Scientist: Which surface of the target, a helix-turn-helix domain protein, does this antibody Fv cover? Here are the sequences, with residues numbered straight along each chain.

Target: MKLTYTVEEVAEVLGISKSSVYNLRNAGTIHQLTKLPGCLFSAKEIQSIAGLETEVNAVNYRALKAENEELAKENAKLKNSIKKITSNVLEITGEFVND

Starting design, VH and VL: VH: QVQLQQSGPGLVKPSQTLSLTCGISGDSISNILSRWNWLRQSPSRGLEWLGRTFYFGSWYNDYAVSMKSRITINPDTSRNQFSLQLNSVTPEDTAVYYCARQPPQFPGGYFIPPDVWGRGTLVTVSS VL: QSVLTQPPSASGTPGQRVTISCSGSSSNIGRSSVNWYQQVPGKPPKLLIYYNSNRPSGVSDRFSGSKSGTSASLAISGLQSEDEADYYCEAYDSSSGDPVFGGGTKLTVL

Backbone model:
Amino acid sequence: MKLTYTVEEVAEVLGISKSSVYNLRNAGTIHQLTKLPGCLFSAKEIQSIAGLETEVNAVNYRALKAENEELAKENAKLKNSIKKITSNVLEITGEFVND
Amino acid sequence: QVQLQQSGPGLVKPSQTLSLTCGISGDSISNILSRWNWLRQSPSRGLEWLGRTFYFGSWYNDYAVSMKSRITINPDTSRNQFSLQLNSVTPEDTAVYYCARQPPQFPGGYFIPPDVWGRGTLVTVSS
Amino acid sequence: QSVLTQPPSASGTPGQRVTISCSGSSSNIGRSSVNWYQQVPGKPPKLLIYYNSNRPSGVSDRFSGSKSGTSASLAISGLQSEDEADYYCEAYDSSSGDPVFGGGTKLTVL
């Protein structure tokens, strides 16, 4: 009974490159088994992902949650940029009216 | 029913950038682990896989080893399409270019190769 | 040159069984599944066989695939005139990290 997959096996099962497998691991989307030597993944986790169809599920929820967090970070950056631009405009405007 | 519609110029001068777009109807480009591929076909080299883009928490790209230095594939979620850019083209890049959808895996873990293809776009690289 | 080797042509008469071979190496067919595509001239490739022997919905059971060692075979039984097309094999190649294709086989129905 196969309990673990190598990076090569994950790439084949998911139909993606080895580089993308590492990127998914680094993003926390799939999980390396840290108590084993080498870069190995749970066969159960990978088989569950590989059996997915278009239906919403726990994997889709995690992916949507990650996307939501990234959009929230970008939104925060944009809001901070607007604050900085607004502050600069108010400062410049105040210089014109001060005497 | 999923359909792929390709667009872009059929003639490109050497050393310039080849740009093609693939529009998607009947499916969403953002479906988890749907893989959106570009391939090409020429009489001298046959079928060649160029690369793909896919979404799984973030957007990822896989590029053919031979193309990595010249290729970019970008998703456009607002228009439900994805593009191919191939830089510094030569006459050897003359081919029919295809976009193709590779669906998410079936239950039970079978790898499914591309199941829906665009009609193809002949791109000629010539002065 | 293609990484996977196919005969450039094959032929048969209506009703015959024809096989098309695809030879690879331990880095591709020896380790990964084989897909087959049919291409009628002027049209894009159509998936015929995936994961060595599975047929997608709508593909006739006259088409069958098999794999042994570093080689794969597509068999077409009950040959028909509409089977005249180009046929390509494909596999993942672990040495390059890319999908690779055969050079194609032009099937002529006599």

Colleague: It covers a mostly greasy patch built from helices and the loops between them. On the target, Leu14, Ile16, Leu24 and Ile49 offer hydrophobic surface, Gly15 and Ser17 offer exposed backbone, and Glu8 and Glu12 add negative charge. In the starting model, VH Phe54 lies against Ile16 and Ser20, VH Phe56 against Leu24, Thr29 and Ile49, and VH Tyr60 against Asn23 and Leu24. The side chains of VH Arg35, Arg52 and Asp62 hydrogen-bond to the backbone of Leu14, Gly15 and Ser17. Both the structures and the verdicts here are computed, and no experiment stands behind them.

Scientist: Could I trouble you to assess whether F54L/Y60H in VH, both in CDR-H2, turns this into a better or a worse binder?

Colleague: A much worse binder, by prediction. Phe54 covers Ile16 and Ser20, and Tyr60 covers Asn23 and Leu24; for Leu54 and His60 the model settles on no reliable placement. Both edits give up a large aromatic side chain, which probably costs contact area, but the pair can't be separated. The start remains the current lead.

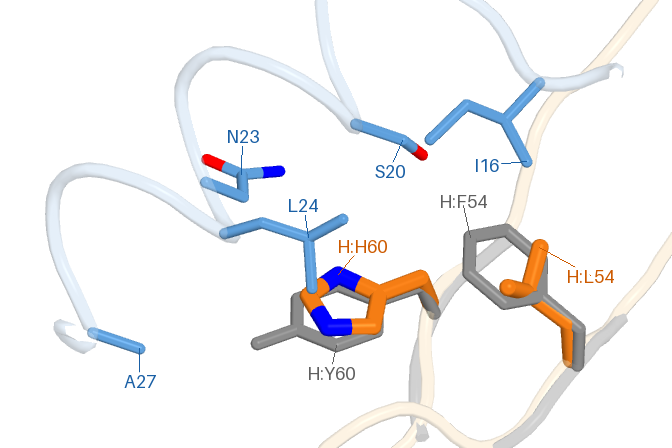
VH F54L/Y60H laid onto the earlier design's pose, old side chains gray, new ones orange, and the target's Ile16, Ser20, Asn23, Leu24 and Ala27 blue. Throughout, dashed lines are the polar contacts of just the one model drawn; a bond that most other predictions lack is treated as absent in the text.

Scientist: VH F56Y/P104F/F111L, one edit in CDR-H2 and two in CDR-H3. Up, down, or flat?

Colleague: Down, and by a lot, in the predictions. Phe56 sits on Leu24, Thr29 and Ile49, Phe111 rests on Gly15, and Pro104 has no lasting contact. None of the three replacements is placed with confidence, so the contacts can't say which one hurts. The lead is unchanged.

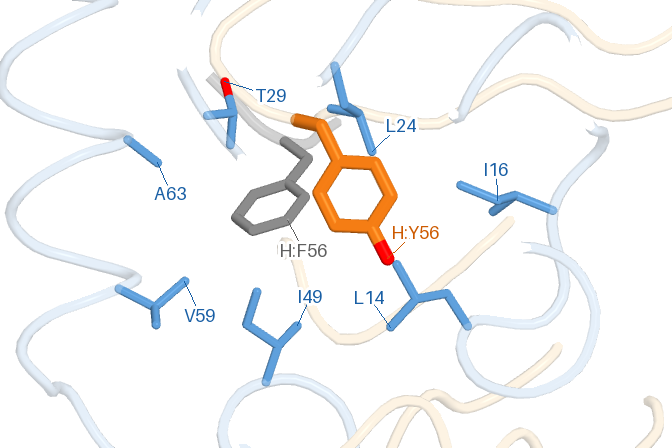
VH F56Y laid onto the earlier design's pose, with the target's Leu14, Ile16, Leu24, Thr29, Ile49, Val59 and Ala63.

Scientist: Hey, VH L33R/P104I/P113K, in CDR-H1 and CDR-H3: good idea or bad idea for binding?

Colleague: Good idea; predicted affinity rises. Leu33 only grazes Ile49, whereas Arg33 lies along Ala50. Ile104 gains a hold on Leu14 and Ala50 where Pro104 had none, plausibly because a greasy side chain suits that patch. Lys113 touches nothing steadily, as Pro113 did. The binder also shifts: VH Phe106 now meets Leu52, VL Arg31 forms a salt bridge with Glu8, and the backbone of VL Ser33 hydrogen-bonds to Glu12. The edits share the credit, and all three carry forward in the new current lead.

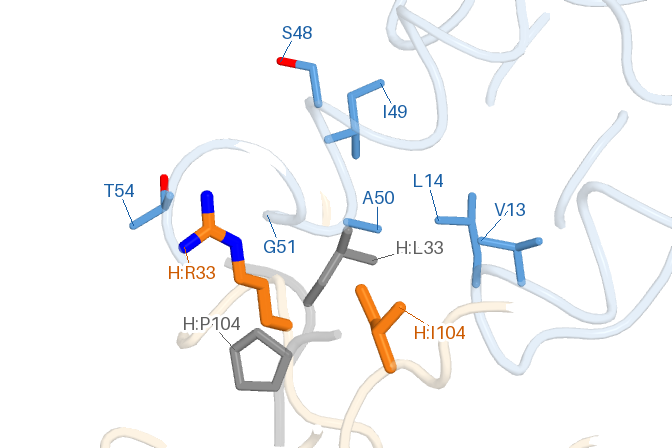
VH L33R/P104I, with the target's Val13, Leu14, Ser48, Ile49, Ala50, Gly51 and Thr54.

Scientist: What happens to binding of the target when the binder carries S32Y/S33W in VL, side by side in CDR-L1?

Colleague: Binding probably deteriorates badly. Ser33 hydrogen-bonds to Glu12 through both backbone and side chain; Trp33 only brushes that residue. Tyr32 grazes Glu8, much as Ser32 grazed Glu12. The binder moves too. Two bulky rings may crowd a spot where small polar residues fit, though the edits aren't separated. The lead stays put.

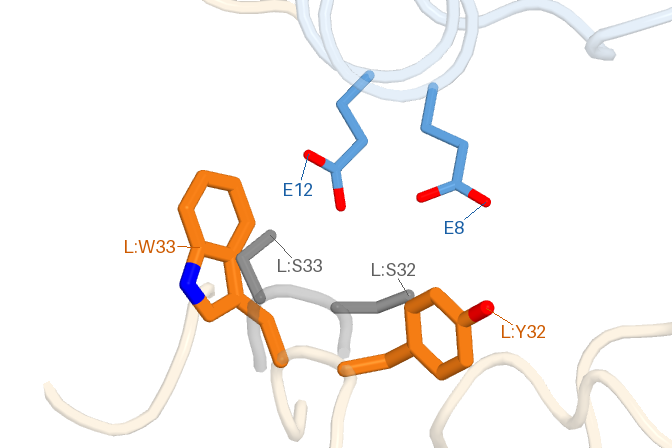
VL S32Y/S33W, with the target's Glu8 and Glu12.

Scientist: Could you assess whether VH F106Y/Y110F with VL Y51L makes a better or a worse binder? That is two CDR-H3 edits and one in CDR-L2.

Colleague: A far worse one, according to the model. VH Phe106 packs against Ala50 and Leu52; Tyr106 turns to Gln47 instead, with a hydrogen bond. VH Phe110 swaps Val56 for Val59. In VL, Tyr51's side chain hydrogen-bonds to the backbone of Glu12 and Val13, while Leu51 merely skims Glu12. Leucine can't make those hydrogen bonds, which may be part of the loss. The design is dropped.

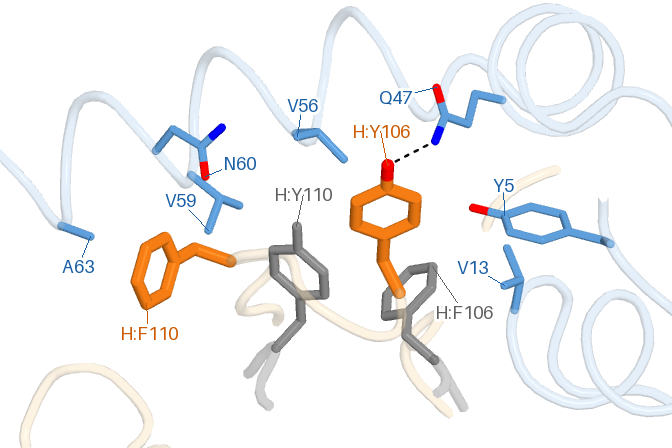
VH F106Y/Y110F, with the target's Tyr5, Val13, Gln47, Val56, Val59, Asn60 and Ala63.

Scientist: VH R52L/F111R plus VL Y51H. Up, down, or flat?

Colleague: Down again, steeply, by prediction. VH Arg52 hydrogen-bonds to the backbone of Gly15, and Leu52 can only graze it. Arg111 has light touches on Ala11, Glu12 and Gly15, where Phe111 just reached Glu55. VL His51 loses Tyr51's hydrogen bonds to Glu12 and Val13, and the VL Ser33 backbone bond goes as the pose shifts. Fewer polar anchors probably contribute, with no single edit to blame. The lead holds.

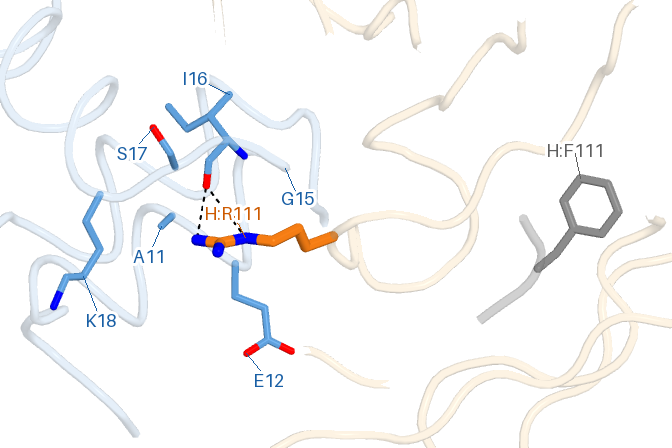
VH F111R, with the old binder laid onto the new pose and the target's Ala11, Glu12, Gly15, Ile16, Ser17 and Lys18.

Scientist: Hey, VH F54D with VL Y51N: good idea or bad idea?

Colleague: Bad idea; predicted binding drops heavily. VH Phe54 covers Ile16 and Ser20, and VL Tyr51 holds Glu12 and Val13. Neither Asp54 nor Asn51 gets a dependable position. A negative charge beside Ile16 is probably unwelcome, but the result belongs to the pair. Nothing carries forward.

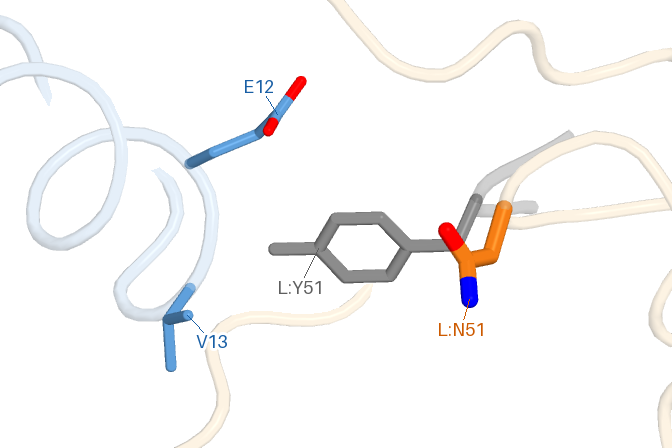
VL Y51N laid onto the earlier design's pose, with the target's Glu12 and Val13.

Scientist: What happens to binding when the design carries VH F56Y and VL S33E?

Colleague: It probably deteriorates, again by a wide margin. Tyr56 keeps Phe56's contacts with Leu24 and Ile49 and adds Thr29. VL Glu33, however, puts a negative charge close to the target's Glu12, where Ser33 made hydrogen bonds. Repulsion there is a likely contributor, even though VL Ser32 picks up a hydrogen bond to Glu12. The current lead stands.

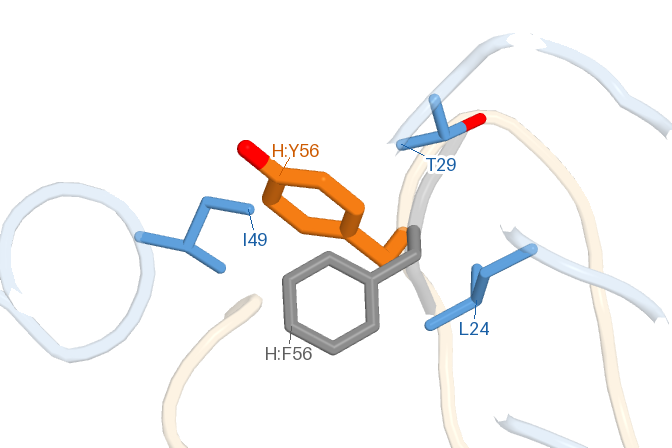
VH F56Y, with the target's Leu24, Thr29 and Ile49.

Scientist: Could you assess whether VH Q105I, a lone edit in CDR-H3, gives a better or a worse binder?

Colleague: A better binder, the model predicts. The direct contact hardly explains it: Gln105 skims Glu12 and Val13, and Ile105 skims only Val13. Elsewhere, VH Gln102 gains a hydrogen bond to the backbone of Gly15 and Pro107 packs on Gln47, while VH Arg52 and the VL Ser33 backbone each lose one. The reason stays open, but the credit is the edit's alone. Q105I joins the lead.

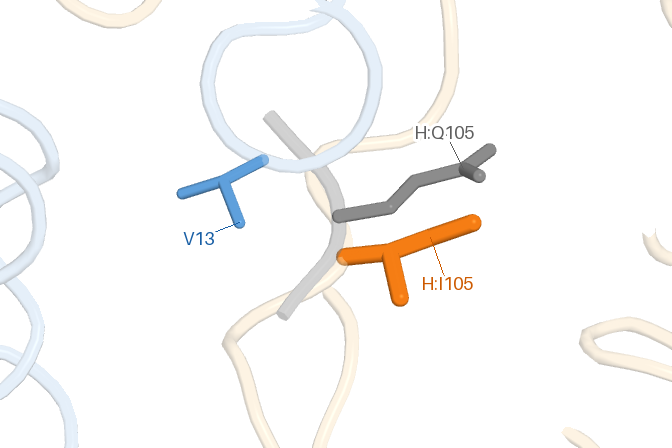
VH Q105I, with the target's Val13.

Scientist: VH R35I/R52T/K113Y, one edit in each heavy-chain CDR. Up, down, or flat?

Colleague: Down, with a large predicted loss. Arg35 hydrogen-bonds to the backbone of Leu14 and packs on Ile16; Arg52 and Lys113 make only light contact in this lead. All three new residues are left without a trustworthy placement. Isoleucine can't replace Arg35's hydrogen bond, a plausible part of the cost. The lead is kept.

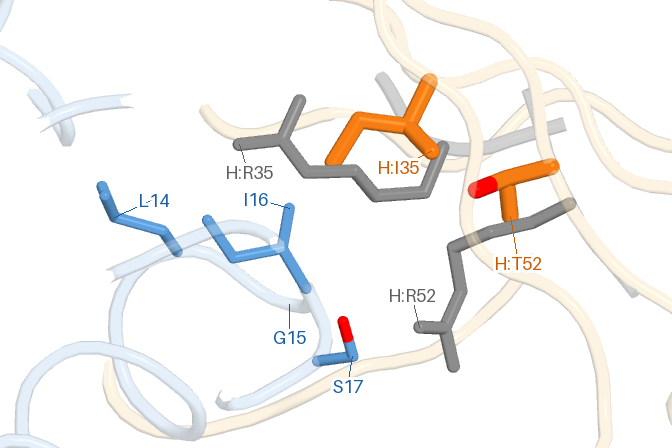
VH R35I/R52T, with the target's Leu14, Gly15, Ile16 and Ser17.

Scientist: Hey, VH F56R/F111Y: good idea or bad idea?

Colleague: Bad idea; the model expects much weaker binding. Phe56 packs on Leu24 and Ile49, and Phe111 now packs on Leu52, Glu55, Val56 and Val59. Neither Arg56 nor Tyr111 is confidently positioned. A charge facing Leu24 and Ile49 is a reasonable suspect, though not an isolated one. Both edits are left behind.

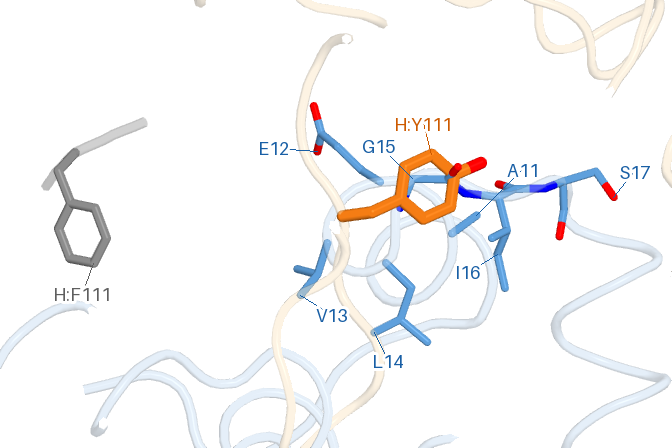
VH F111Y laid onto the earlier design's pose, with the target's Ala11, Glu12, Val13, Leu14, Gly15, Ile16 and Ser17.

Scientist: What happens to binding with F54Q/F56E/Y60H, all in CDR-H2 of VH?

Colleague: It probably collapses to something far weaker. These three aromatics cover Ile16, Ser20, Asn23, Leu24 and Ile49, and the model can't firmly place any of their substitutes. Swapping greasy bulk for polar or charged groups likely suits this patch badly. The lead doesn't change.

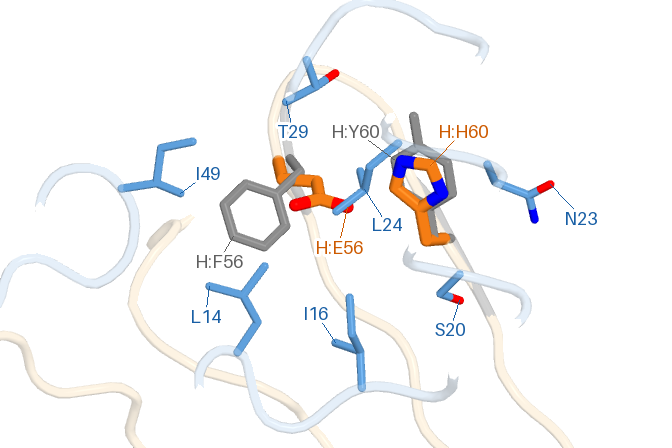
VH F56E/Y60H laid onto the earlier design's pose, with the target's Leu14, Ile16, Ser20, Asn23, Leu24, Thr29 and Ile49.

Scientist: Could you assess VH F56D/K113M: a better or a worse binder?

Colleague: Much worse, by prediction. Phe56 holds Leu24 and Ile49, while Lys113 just reaches Glu55. Asp56 and Met113 both end up without a clear pose. Asp56 would set a charge against hydrophobic residues, which probably hurts; Met113's share is unknown. The lead survives.

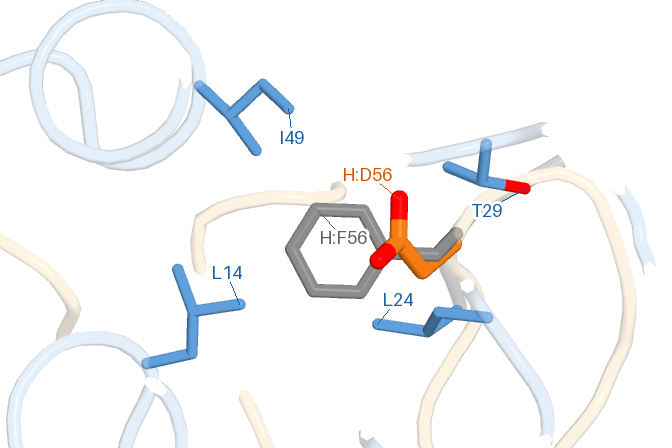
VH F56D laid onto the earlier design's pose, with the target's Leu14, Leu24, Thr29 and Ile49.

Scientist: VH R33Y/P107G, in CDR-H1 and CDR-H3. Up, down, or flat?

Colleague: Down sharply, in the predictions. Tyr33 packs on Ala50 and Gly51, so it keeps Arg33's contact with Gly51. Gly107 has no side chain to press on Gln47 and Leu52 as Pro107 does, and VH Phe106 loses Gly51. Those losses may matter more than the regained hydrogen bonds from VH Arg52 to Gly15 and the VL Ser33 backbone to Glu12. The lead remains.

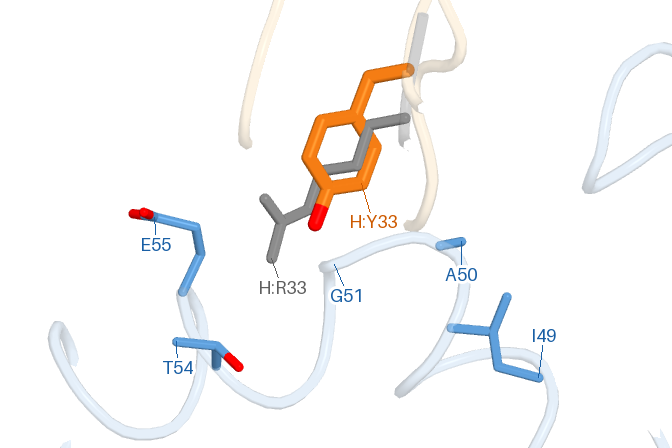
VH R33Y, with the target's Ile49, Ala50, Gly51, Thr54 and Glu55.

Scientist: Hey, VH F56I with VL Y92M, in CDR-H2 and CDR-L3: good idea or bad idea?

Colleague: Good idea; binding is predicted to improve. Ile56 keeps the packing on Leu24 and Ile49, still greasy on greasy. VL Tyr92 only brushes Lys18, while Met92 packs on Glu8, Ala11 and Glu12. Hydrogen bonds also appear from VH Arg52 to the backbone of Gly15, and from the backbones of VL Ser33 and Ser94 to Glu12 and Lys18. The added light-chain contact probably helps, but the edits arrive together. Both enter the new lead.

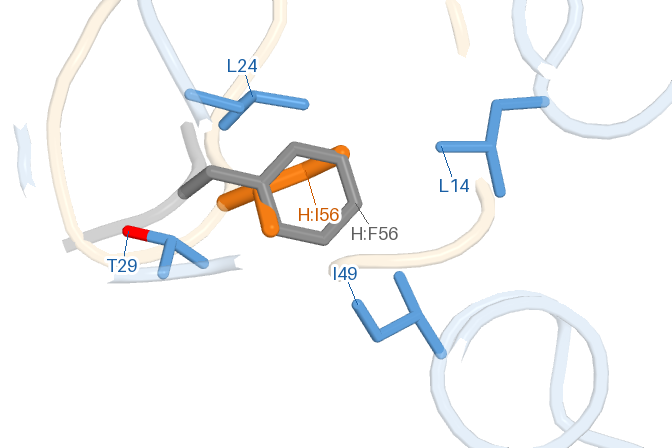
VH F56I, with the target's Leu14, Leu24, Thr29 and Ile49.

Scientist: What happens to binding with VH Y60L and VL S33L/G97S?

Colleague: It probably deteriorates, and greatly. VH Leu60 keeps Leu24 but gives up Asn23. VL Leu33 loses Ser33's hydrogen bonds to Glu12, while Ser97 gains packing on Ser17. The pose shifts, and VH Arg33 comes off Ala50 and Gly51. The lost contacts probably outweigh the gains, with the blame shared. None of these edits is kept.

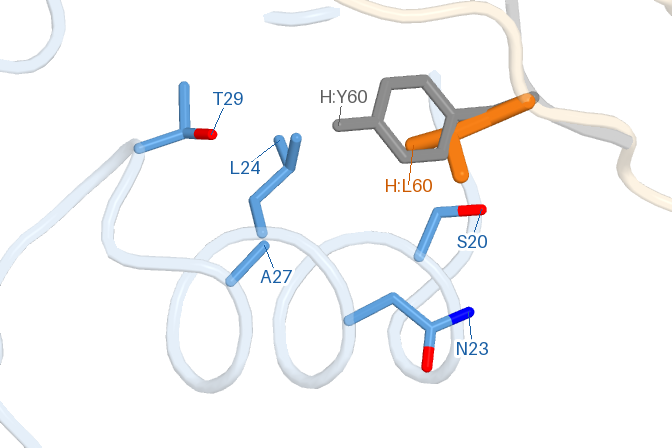
VH Y60L, with the target's Ser20, Asn23, Leu24, Ala27 and Thr29.

Scientist: Could you assess whether VL S33I/G97Y makes a better or a worse binder?

Colleague: Neither; it is predicted to stay comparable. Ile33 gives up the hydrogen bonds to Glu12, but Tyr97 packs on Glu8, Ala11 and Glu12, where Gly97 barely made contact. VH Arg33 gains a salt bridge with Glu55, VH Arg52 loses its bond to Gly15, and VL Met92 comes off Glu12. Gains and losses may simply offset. With no improvement, the lead stays as it is.

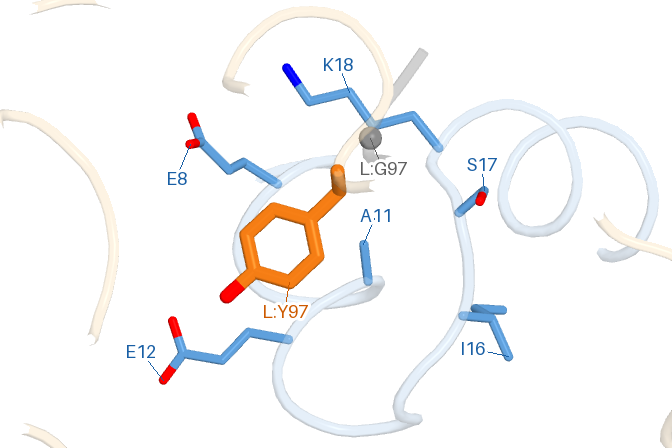
VL G97Y, with the target's Glu8, Ala11, Glu12, Ile16, Ser17 and Lys18.

Scientist: VH P114L with VL P56A, in CDR-H3 and CDR-L2. Up, down, or flat?

Colleague: Down, far down, by prediction. Neither proline touches the target steadily, and neither replacement does. VH Tyr110 gains Val13, but VL Ser33 loses its hydrogen bonds to Glu12 and VL Ser94 its bond to Lys18. Losing prolines may alter the loops, but the contacts don't show that directly. The lead is untouched.

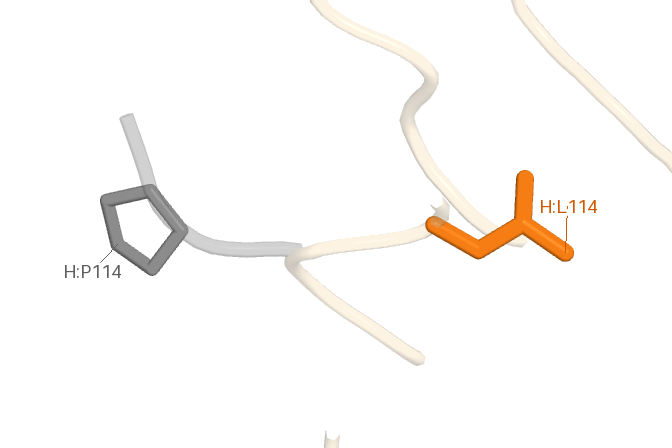
VH P114L, with the old binder laid onto the new pose and no target residue close enough to be drawn.

Scientist: So which design is the overall best, and what does it carry?

Colleague: The one with VH L33R/F56I/P104I/Q105I/P113K and VL Y92M, predicted to be far better than the start.

Final design, VH and VL: VH: QVQLQQSGPGLVKPSQTLSLTCGISGDSISNIRSRWNWLRQSPSRGLEWLGRTFYIGSWYNDYAVSMKSRITINPDTSRNQFSLQLNSVTPEDTAVYYCARQPIIFPGGYFIKPDVWGRGTLVTVSS VL: QSVLTQPPSASGTPGQRVTISCSGSSSNIGRSSVNWYQQVPGKPPKLLIYYNSNRPSGVSDRFSGSKSGTSASLAISGLQSEDEADYYCEAMDSSSGDPVFGGGTKLTVL

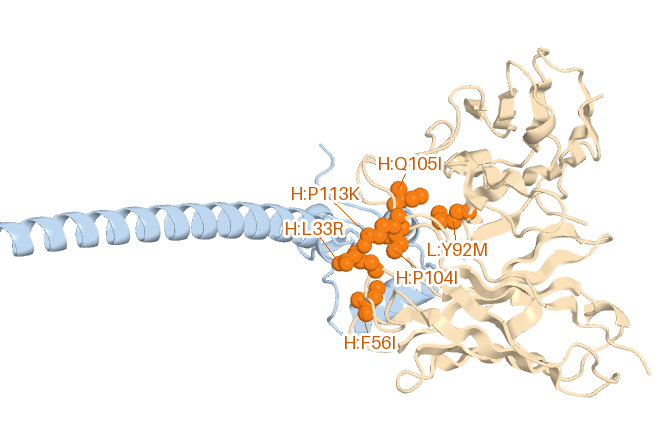
The whole final complex, target pale blue and binder pale orange, with the side chains that differ from the start as orange spheres.

Scientist: What does this target want from a binder, then?

Colleague: The predictions favor a greasy CDR-H2. VH position 56 faces Leu24 and Ile49: isoleucine is in the best design, while every design with Arg, Glu or Asp there falls far behind. Tyrosine also sits in two poor designs, yet keeps the contacts in one, so its own effect is unclear. Keep Phe54 on Ile16 and Ser20, and Tyr60 on Asn23 and Leu24; every replacement tried at either fares badly, though always in company.

Around that core, keep side chains that can hydrogen-bond to exposed backbone: VH Arg35 to Leu14, Arg52 to Gly15, Asp62 to Ser17. In CDR-H3, Ile104, Phe106 and Pro107 supply hydrophobic contact, and Ile105 is the only change shown to help by itself.

On the light chain, Arg31 suits the negative Glu8, and Met92 adds packing beside it. Ser33 suits Glu12, and a negative charge there looks risky; isoleucine is tolerated alongside Tyr97. Keep Tyr51 too, since designs with Leu, His or Asn there all do poorly. And be wary of swapping loop prolines, even ones that never touch the target. Most edits came in groups, so these are leanings, not proofs.